The surface this binder covered was a stretch of mostly nonpolar helix faces, bordered by loops carrying cysteines and by a positively charged arginine. It belonged to a NIF system FeS cluster assembly NifU N-terminal domain-containing protein from an unclassified Hyphomicrobium.

Here was the target sequence: MANLDEIYNTRILELAGAISRTGRLAHPHGTATGHSKLCGSTVTVDLELEDGRVSDFGQSVKACLLGQASASVMAREIVGSTPEELRTVGNTMRAMLKEGGPPPAGRWADLAVLEPVRNYKARQASTLLVFDAVERALDDAVLRTDALQVAR

And here was the starting minibinder, 66 residues long: DEEEKEELIEQIIFDFPELAILFGYFLKNRSSGGNSEDDKGFKNLEKVFEHRFKNFVKKFYEVLLQ

In silico complex, binder last:
């Protein structure tokens, strides 16, 4: 069985404690809230987009330690990312946790510390929550503005 | 509801180790004089603990009331 030290290690604690961009944006182009009934986690994200890339990000995170770590990496790397890149990292994370896929690479590589969560099904949803919320916020941005729909 | 009660008990069992690890972290970092210059990291983890503990107690009450 998975060892708790495998999941709740110093690296996870460092990421969760380093979470950034906490707070709401005044005028988000898209926003979404994700909720995990299993652990009671809630993640709200706000996005601003400029020239097809995320230009600003805010979040309100009430999550388990693993969800905090995921949100920490998201907040660190999301500005400058395209919607396609964000959907790709979300799909990579789902494959890693649910299907034994490889961890994310590049600037998302710190998410690899979450790979042991593949052995803890009860924690997978909360670990993925910020990715789900960001993808829905991207969809919300498309629905809200004709400029974003036209730019597609 | 017996199936719902069993699910809640399972959730409680999965929740408890995280609380213990976070609590141990706070005790060790307090005692050692930890990273006092970066209170933000400690405060962020404290918020995680408070949220998880509150939800743990809520689940525990839900089990007792069924």
């Amino acid at each position: 069985m998975a060892n708790l030290d495998e999941i709740y290690n110093t690296r996870i604690l460092e990421l969760a404690g380093a979470i950034s961009r906490t707070g709401r944006l005044a005028h988000p182009h898209g926003t979404a809230t994700g909720h995990s009934k299993l652990c009671g986690s809630t993640v709200t994200v706000d996005l601003e987009l400029e020239d097809g890339r995320v230009s600003d990000f805010g979040q309100s995170v009430k999550a388990c330690l693993l969800g905090q770590a995921s949100a920490s990496v998201m907040a660190r790397e999301i500005v400058g990312s395209t919607p396609e890149e964000l959907r790709t990292v979300g799909n990579t994370m789902r494959a890693m946790l649910k299907e034994g896929g490889p961890p994310p690479a590049g600037r998302w590589a710190d998410l690899a510390v979450l790979e042991p969560v593949r052995n803890y099904k009860a924690r997978q949803a909360s670990t993925l929550l910020v990715f789900d919320a960001v993808e829905r916020a991207l969809d919300d941005a498309v629905l809200r503005t004709d400029a974003l729909q036209v730019a597609r | 509801d017996e199936e719902e009660k069993e699910e809640l008990i399972e959730q409680i069992i999965f929740d408890f180790p995280e609380l213990a690890i976070l609590f141990g972290y706070f005790l060790k970092n307090r005692s050692s004089g930890g990273n006092s210059e970066d209170d933000k990291g400690f405060k962020n983890l404290e918020k995680v603990f408070e949220h998880r503990f509150k939800n743990f107690v809520k689940k525990f009450y839900e089990v007792l009331l069924q």

All structures and binding changes were computed rather than measured, reflecting how a prediction model rated each interface.

At the start, the binder's first helix stretched from the target's L38 and R123, past Y8 and L65, to L13. Its second helix lay against the target's G17 and the loop around C64. Each variant was compared with the best design so far, which I'll call the reference.

When E18F was modeled, the complex was severely destabilized. The binder's E18 had rested against target Y8, C64 and L65, hydrogen bonding to the L65 backbone. With phenylalanine, the binder could not be placed reliably, perhaps because the ring could not supply that bond.

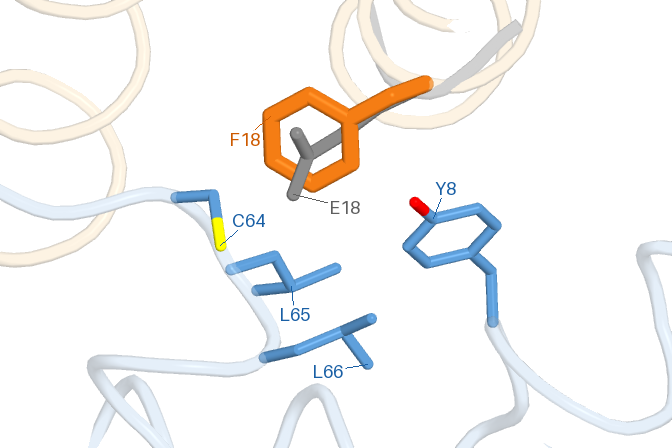
E18F laid onto the earlier pose, with the old side chain gray, the new one orange, and target Y8, C64, L65 and L66 blue. Throughout, dashed lines are the polar contacts of just the one model drawn; the text goes by what most predictions agree on, which may be fewer bonds.

After Q11I and L45F together, the predicted affinity was far lower. Binder Q11 had touched target L38, while L45 sat against target L13, A16 and G17. No dependable arrangement emerged, and this pair alone could not show which substitution was responsible.

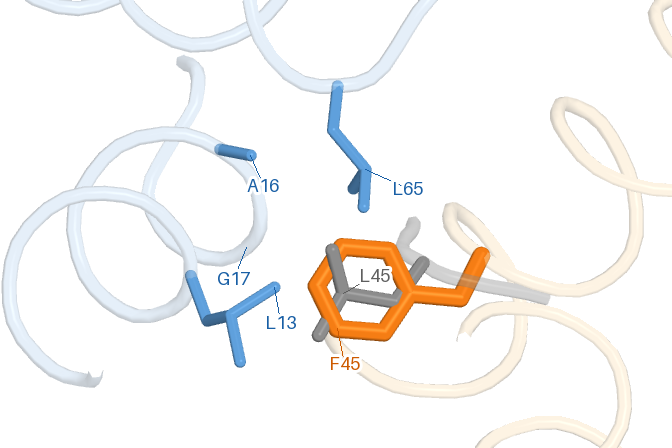
L45F beside target L13, A16, G17 and L65.

For the binder carrying I21V and H51F, predicted association was favored over the reference. The valine kept target Y8 and added L13, while the phenylalanine stayed against target K62 and A63. Elsewhere, binder F14 shifted from target A122 and R123 toward I7 and Y8. A better nonpolar fit at either substituted site may have helped, and both substitutions were carried forward.

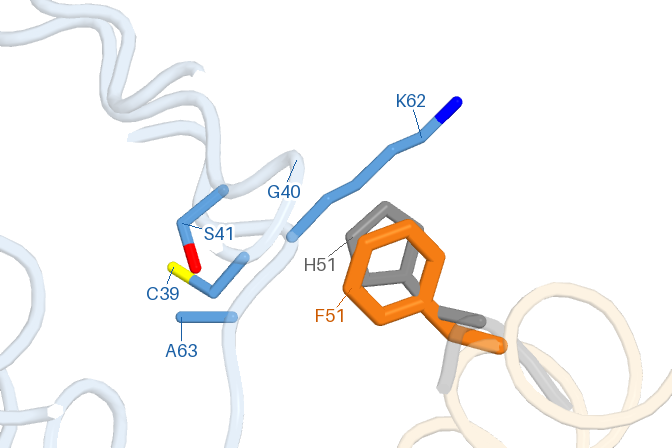
H51F beside target G40, S41, K62 and A63.

N44H was worth a look, because it greatly impaired predicted binding. The asparagine had hydrogen bonded to the backbone of target G17 and touched I19. Histidine left the binder's placement uncertain, possibly because its ring fitted poorly so close to the backbone.

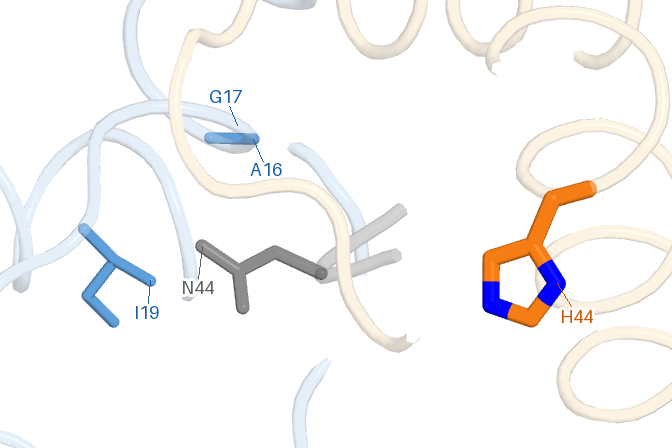
N44H laid onto the earlier pose, near target A16, G17 and I19.

Modeling Y25W gave a less stable complex. Both rings touched target L13, but binder F14 moved back toward target A122 and R123, and binder Q11 lost a hydrogen bond to the target's L38 backbone. The larger ring may have nudged the whole helix.

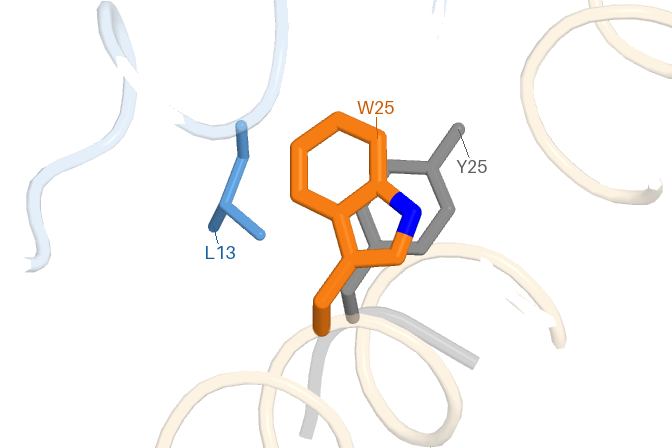
Y25W beside target L13.

With Y25I and V48R, the computed affinity fell steeply. The tyrosine had covered target L13, and the valine had met target L65 and Q68. No convincing complex formed. Burying arginine's charge was a plausible cause, though the lost ring could also have mattered.

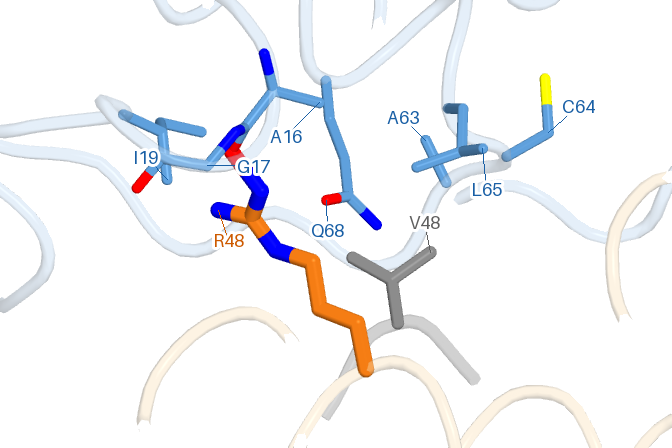
V48R among target A16, C64, L65 and Q68.

For the E18I variant, modeled association was strongly disfavored, and the binder found no settled position. Like phenylalanine, isoleucine could not reproduce glutamate's hydrogen bond to the target's L65 backbone, which suggested that nonpolar contact was insufficient here.

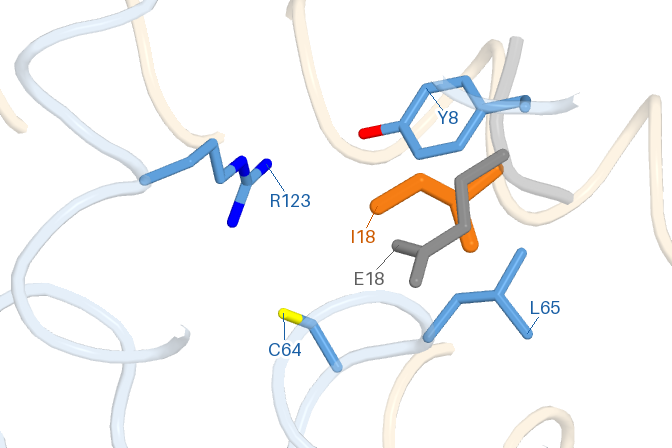
E18I beside target Y8, C64, L65 and R123.

The pairing of L45G and F51Y deserved attention, because it badly weakened predicted binding. The leucine had lain against target A16 and G17, the phenylalanine against target K62 and A63, and the new arrangement was unresolved. Glycine removed a side chain and may have loosened the helix, but tyrosine's added hydroxyl was never tested separately.

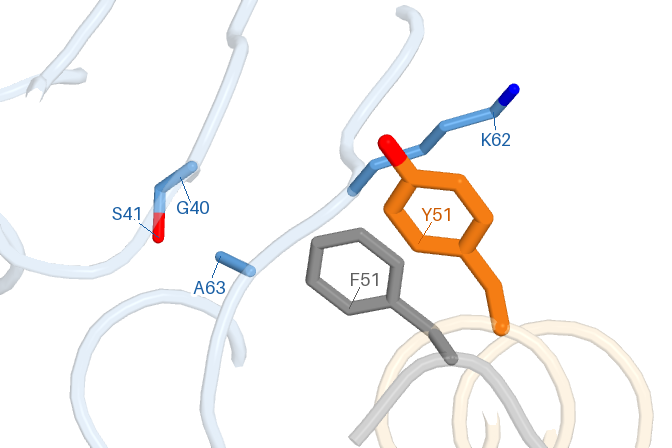
F51Y laid onto the earlier pose, near target G40, S41, K62 and A63.

When I13Y and L22W were modeled, the complex lost much of its stability. Binder I13 had made no lasting contact, whereas binder L22 had touched target L65. Crowding by tryptophan seemed possible, but there was no trustworthy structure to confirm it or to clear the tyrosine.

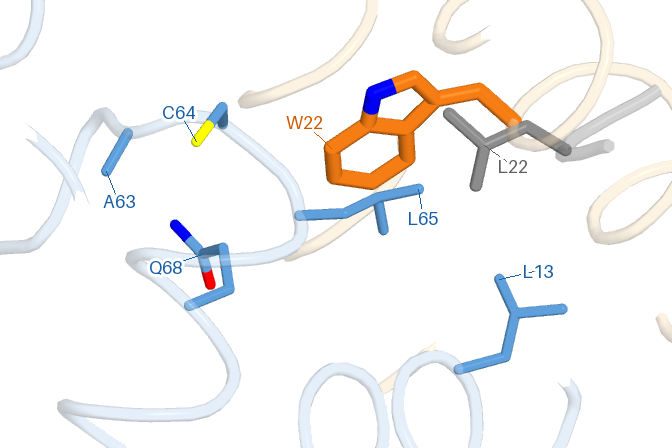
L22W among target L13, C64, L65 and Q68.

After Q11N and D15E, the expected affinity was about the same. The asparagine preserved glutamine's contacts with target L38 and added a hydrogen bond to target R123, while glutamate maintained aspartate's salt bridge to that arginine. Similar chemistry apparently served similarly, and the reference stood.

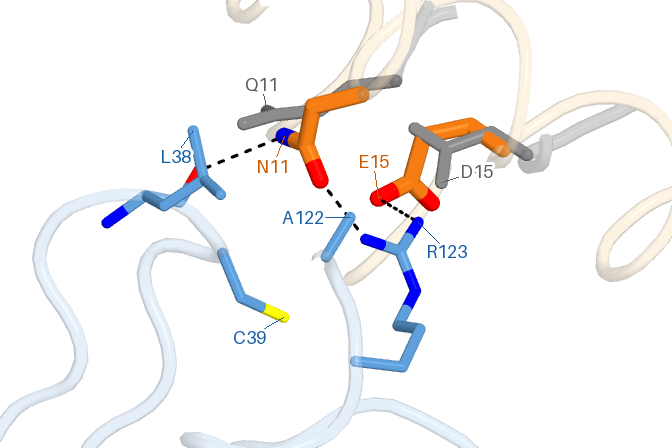
Q11N and D15E beside target L38, C39, A122 and R123.

For the binder carrying Q11R, predicted association fell far behind the reference. The glutamine had hydrogen bonded to the target's L38 backbone, and with arginine no reliable binding mode appeared. A long, positive side chain may have been repelled by nearby target R123.

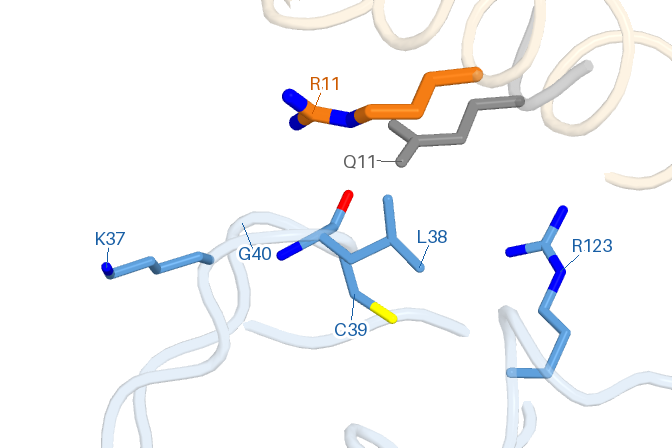
Q11R near target K37, L38, C39 and R123.

P17I merited a look, because it greatly improved predicted binding. Isoleucine touched target L4 and Y8, just as proline had. Farther along the helix, however, binder E7 reached target L38, binder E10 reached target A122, and binder Q11 moved its hydrogen bond from the L38 backbone to that of A122. Proline disrupts helical hydrogen bonding, so replacing it probably let the helix sit better. This variant became the reference.

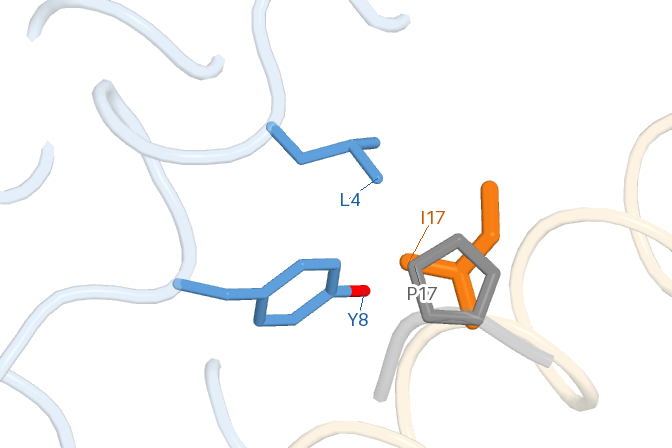
P17I beside target L4 and Y8.

When L22M was modeled, the complex was destabilized. Leucine had only grazed target L13 and L65. Methionine settled against L65, but the contacts from binder E7 and E10 disappeared, as did a hydrogen bond from binder K59 to the target's C39 backbone. The longer side chain may have shifted the binder.

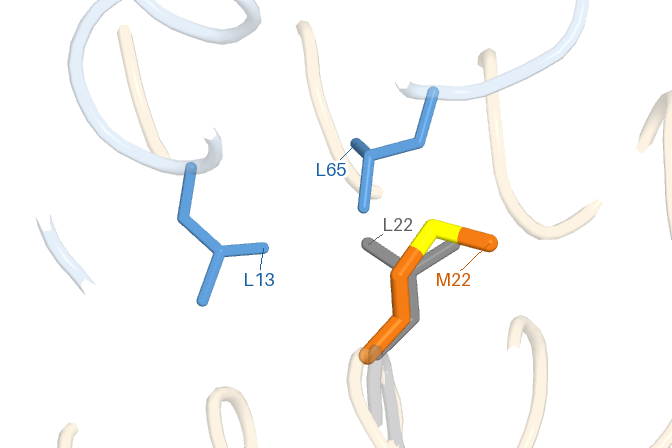
L22M beside target L13 and L65.

After E7Y, the predicted affinity was lower. Glutamate had touched target L38, and tyrosine touched both L38 and A122, so the contacts did not explain the loss.

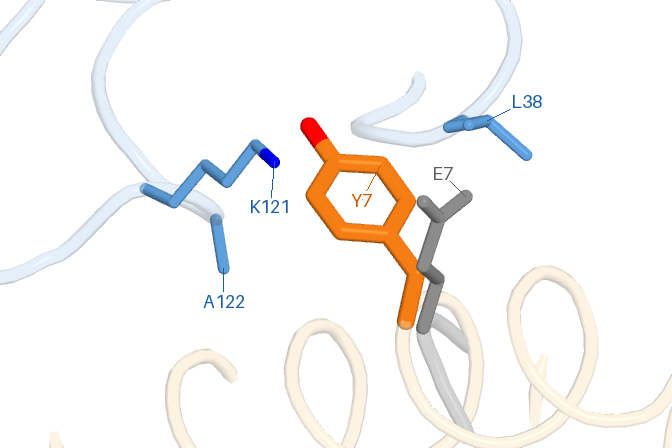
E7Y near target L38, K121 and A122.

For the variant with F14E and L45F, computed association was heavily disfavored. Binder position 14 traded its packing against target Y120 and R123, and a backbone hydrogen bond, for a salt bridge to R123. The new F45 kept leucine's contacts and added target L65, while binder E7 and E10 lost their hold. The lost aromatic packing, the added bulk, or both could have been responsible.

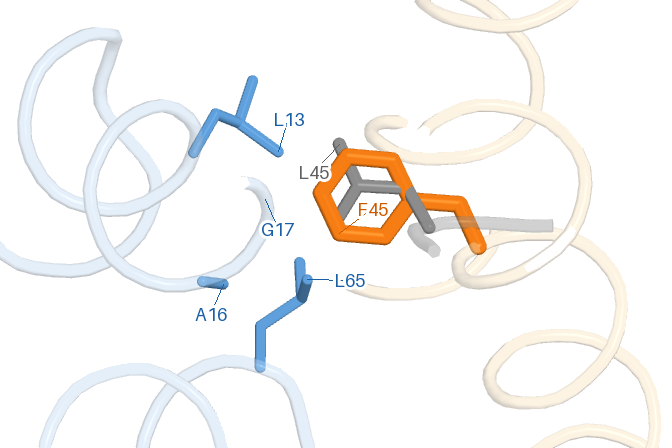
L45F with target L13, A16, G17 and L65.

E18V with G41Q was worth examining, because it sharply reduced predicted binding. Valine kept target Y8 but lost C64 and L65, including the backbone hydrogen bond, and binder D15 lost its salt bridge. Glutamine rested on target G17, which glycine had scarcely reached. Its share was unknown, but the result fitted the earlier losses at binder position 18.

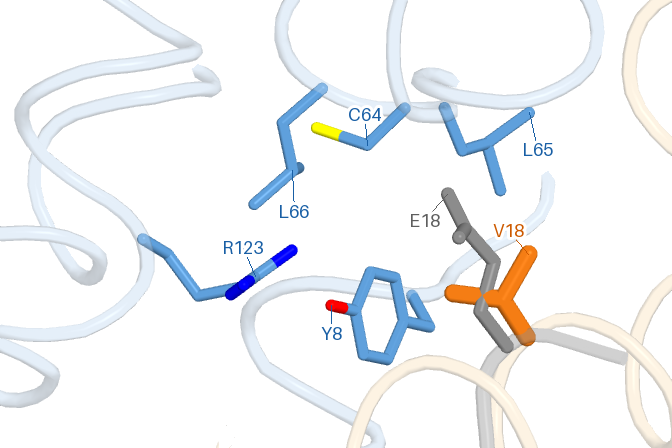
E18V near target Y8, C64, L65 and R123.

When Q11I was modeled alone, the complex was essentially unaffected, and the reference stayed. Isoleucine kept the packing against target L38, C39 and A122 without glutamine's hydrogen bonds, so those bonds seemed dispensable. That cast suspicion on L45F in the earlier pairing with Q11I, although the reference had changed since then.

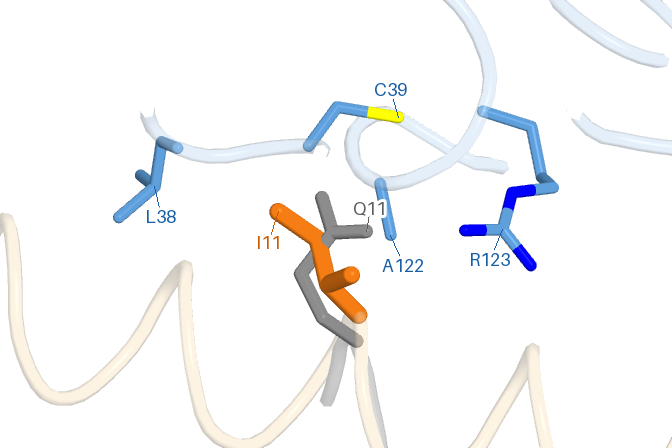
Q11I beside target L38, C39, A122 and R123.

After R52N, the predicted affinity was higher. The arginine had hydrogen bonded to the target's C39 backbone and touched C64, but it also sat near the like charge of target R123. Asparagine merely brushed C64, while binder V48 gained target C64 and L65, and binder F51 gained target G40. Removing charge and bulk probably let these neighbors settle closer, and the substitution was kept.

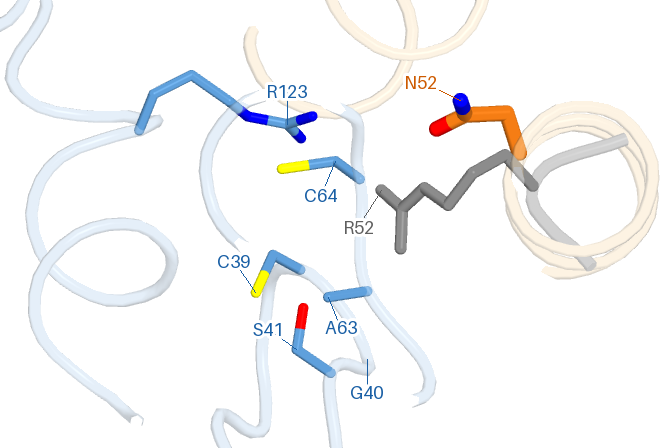
R52N near target C39, G40, C64 and R123.

That gave the best design overall, which carried P17I, I21V, H51F and R52N. Its interface was modeled with confidence, and it was predicted to bind far better than the start.

Here was its sequence: DEEEKEELIEQIIFDFIELAVLFGYFLKNRSSGGNSEDDKGFKNLEKVFEFNFKNFVKKFYEVLLQ

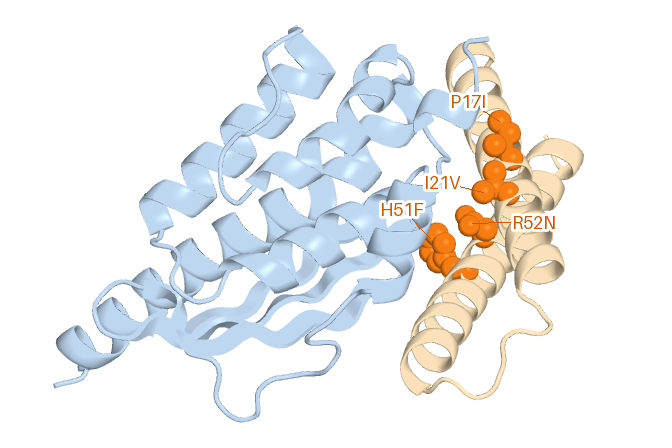
The whole final complex, with the target pale blue, the binder pale orange, and side chains that differed from the start as orange spheres.

So what did this target want from a binder? The predictions favored polar side chains able to hydrogen bond to its backbone: binder E18 at target L65, and binder N44 at target G17. Around them, they favored closely fitted nonpolar packing. On the first helix, that meant isoleucine rather than proline at 17, with V21, L22 and Y25, together covering target L4, Y8, L13 and L65. On the second, it meant L45 against target A16 and G17, and V48 against target C64 and L65. Phenylalanines at binder positions 14 and 51 covered the target's Y120 and K62 regions, though neither was tested alone.

Near target R123, the favored designs kept an acid at binder position 15 and uncharged residues at 11 and 52. The predictions argued against arginine at either of those two positions, against nonpolar replacements for binder E18, and against longer or larger side chains at binder positions 22, 25, 44 and, less certainly, 45.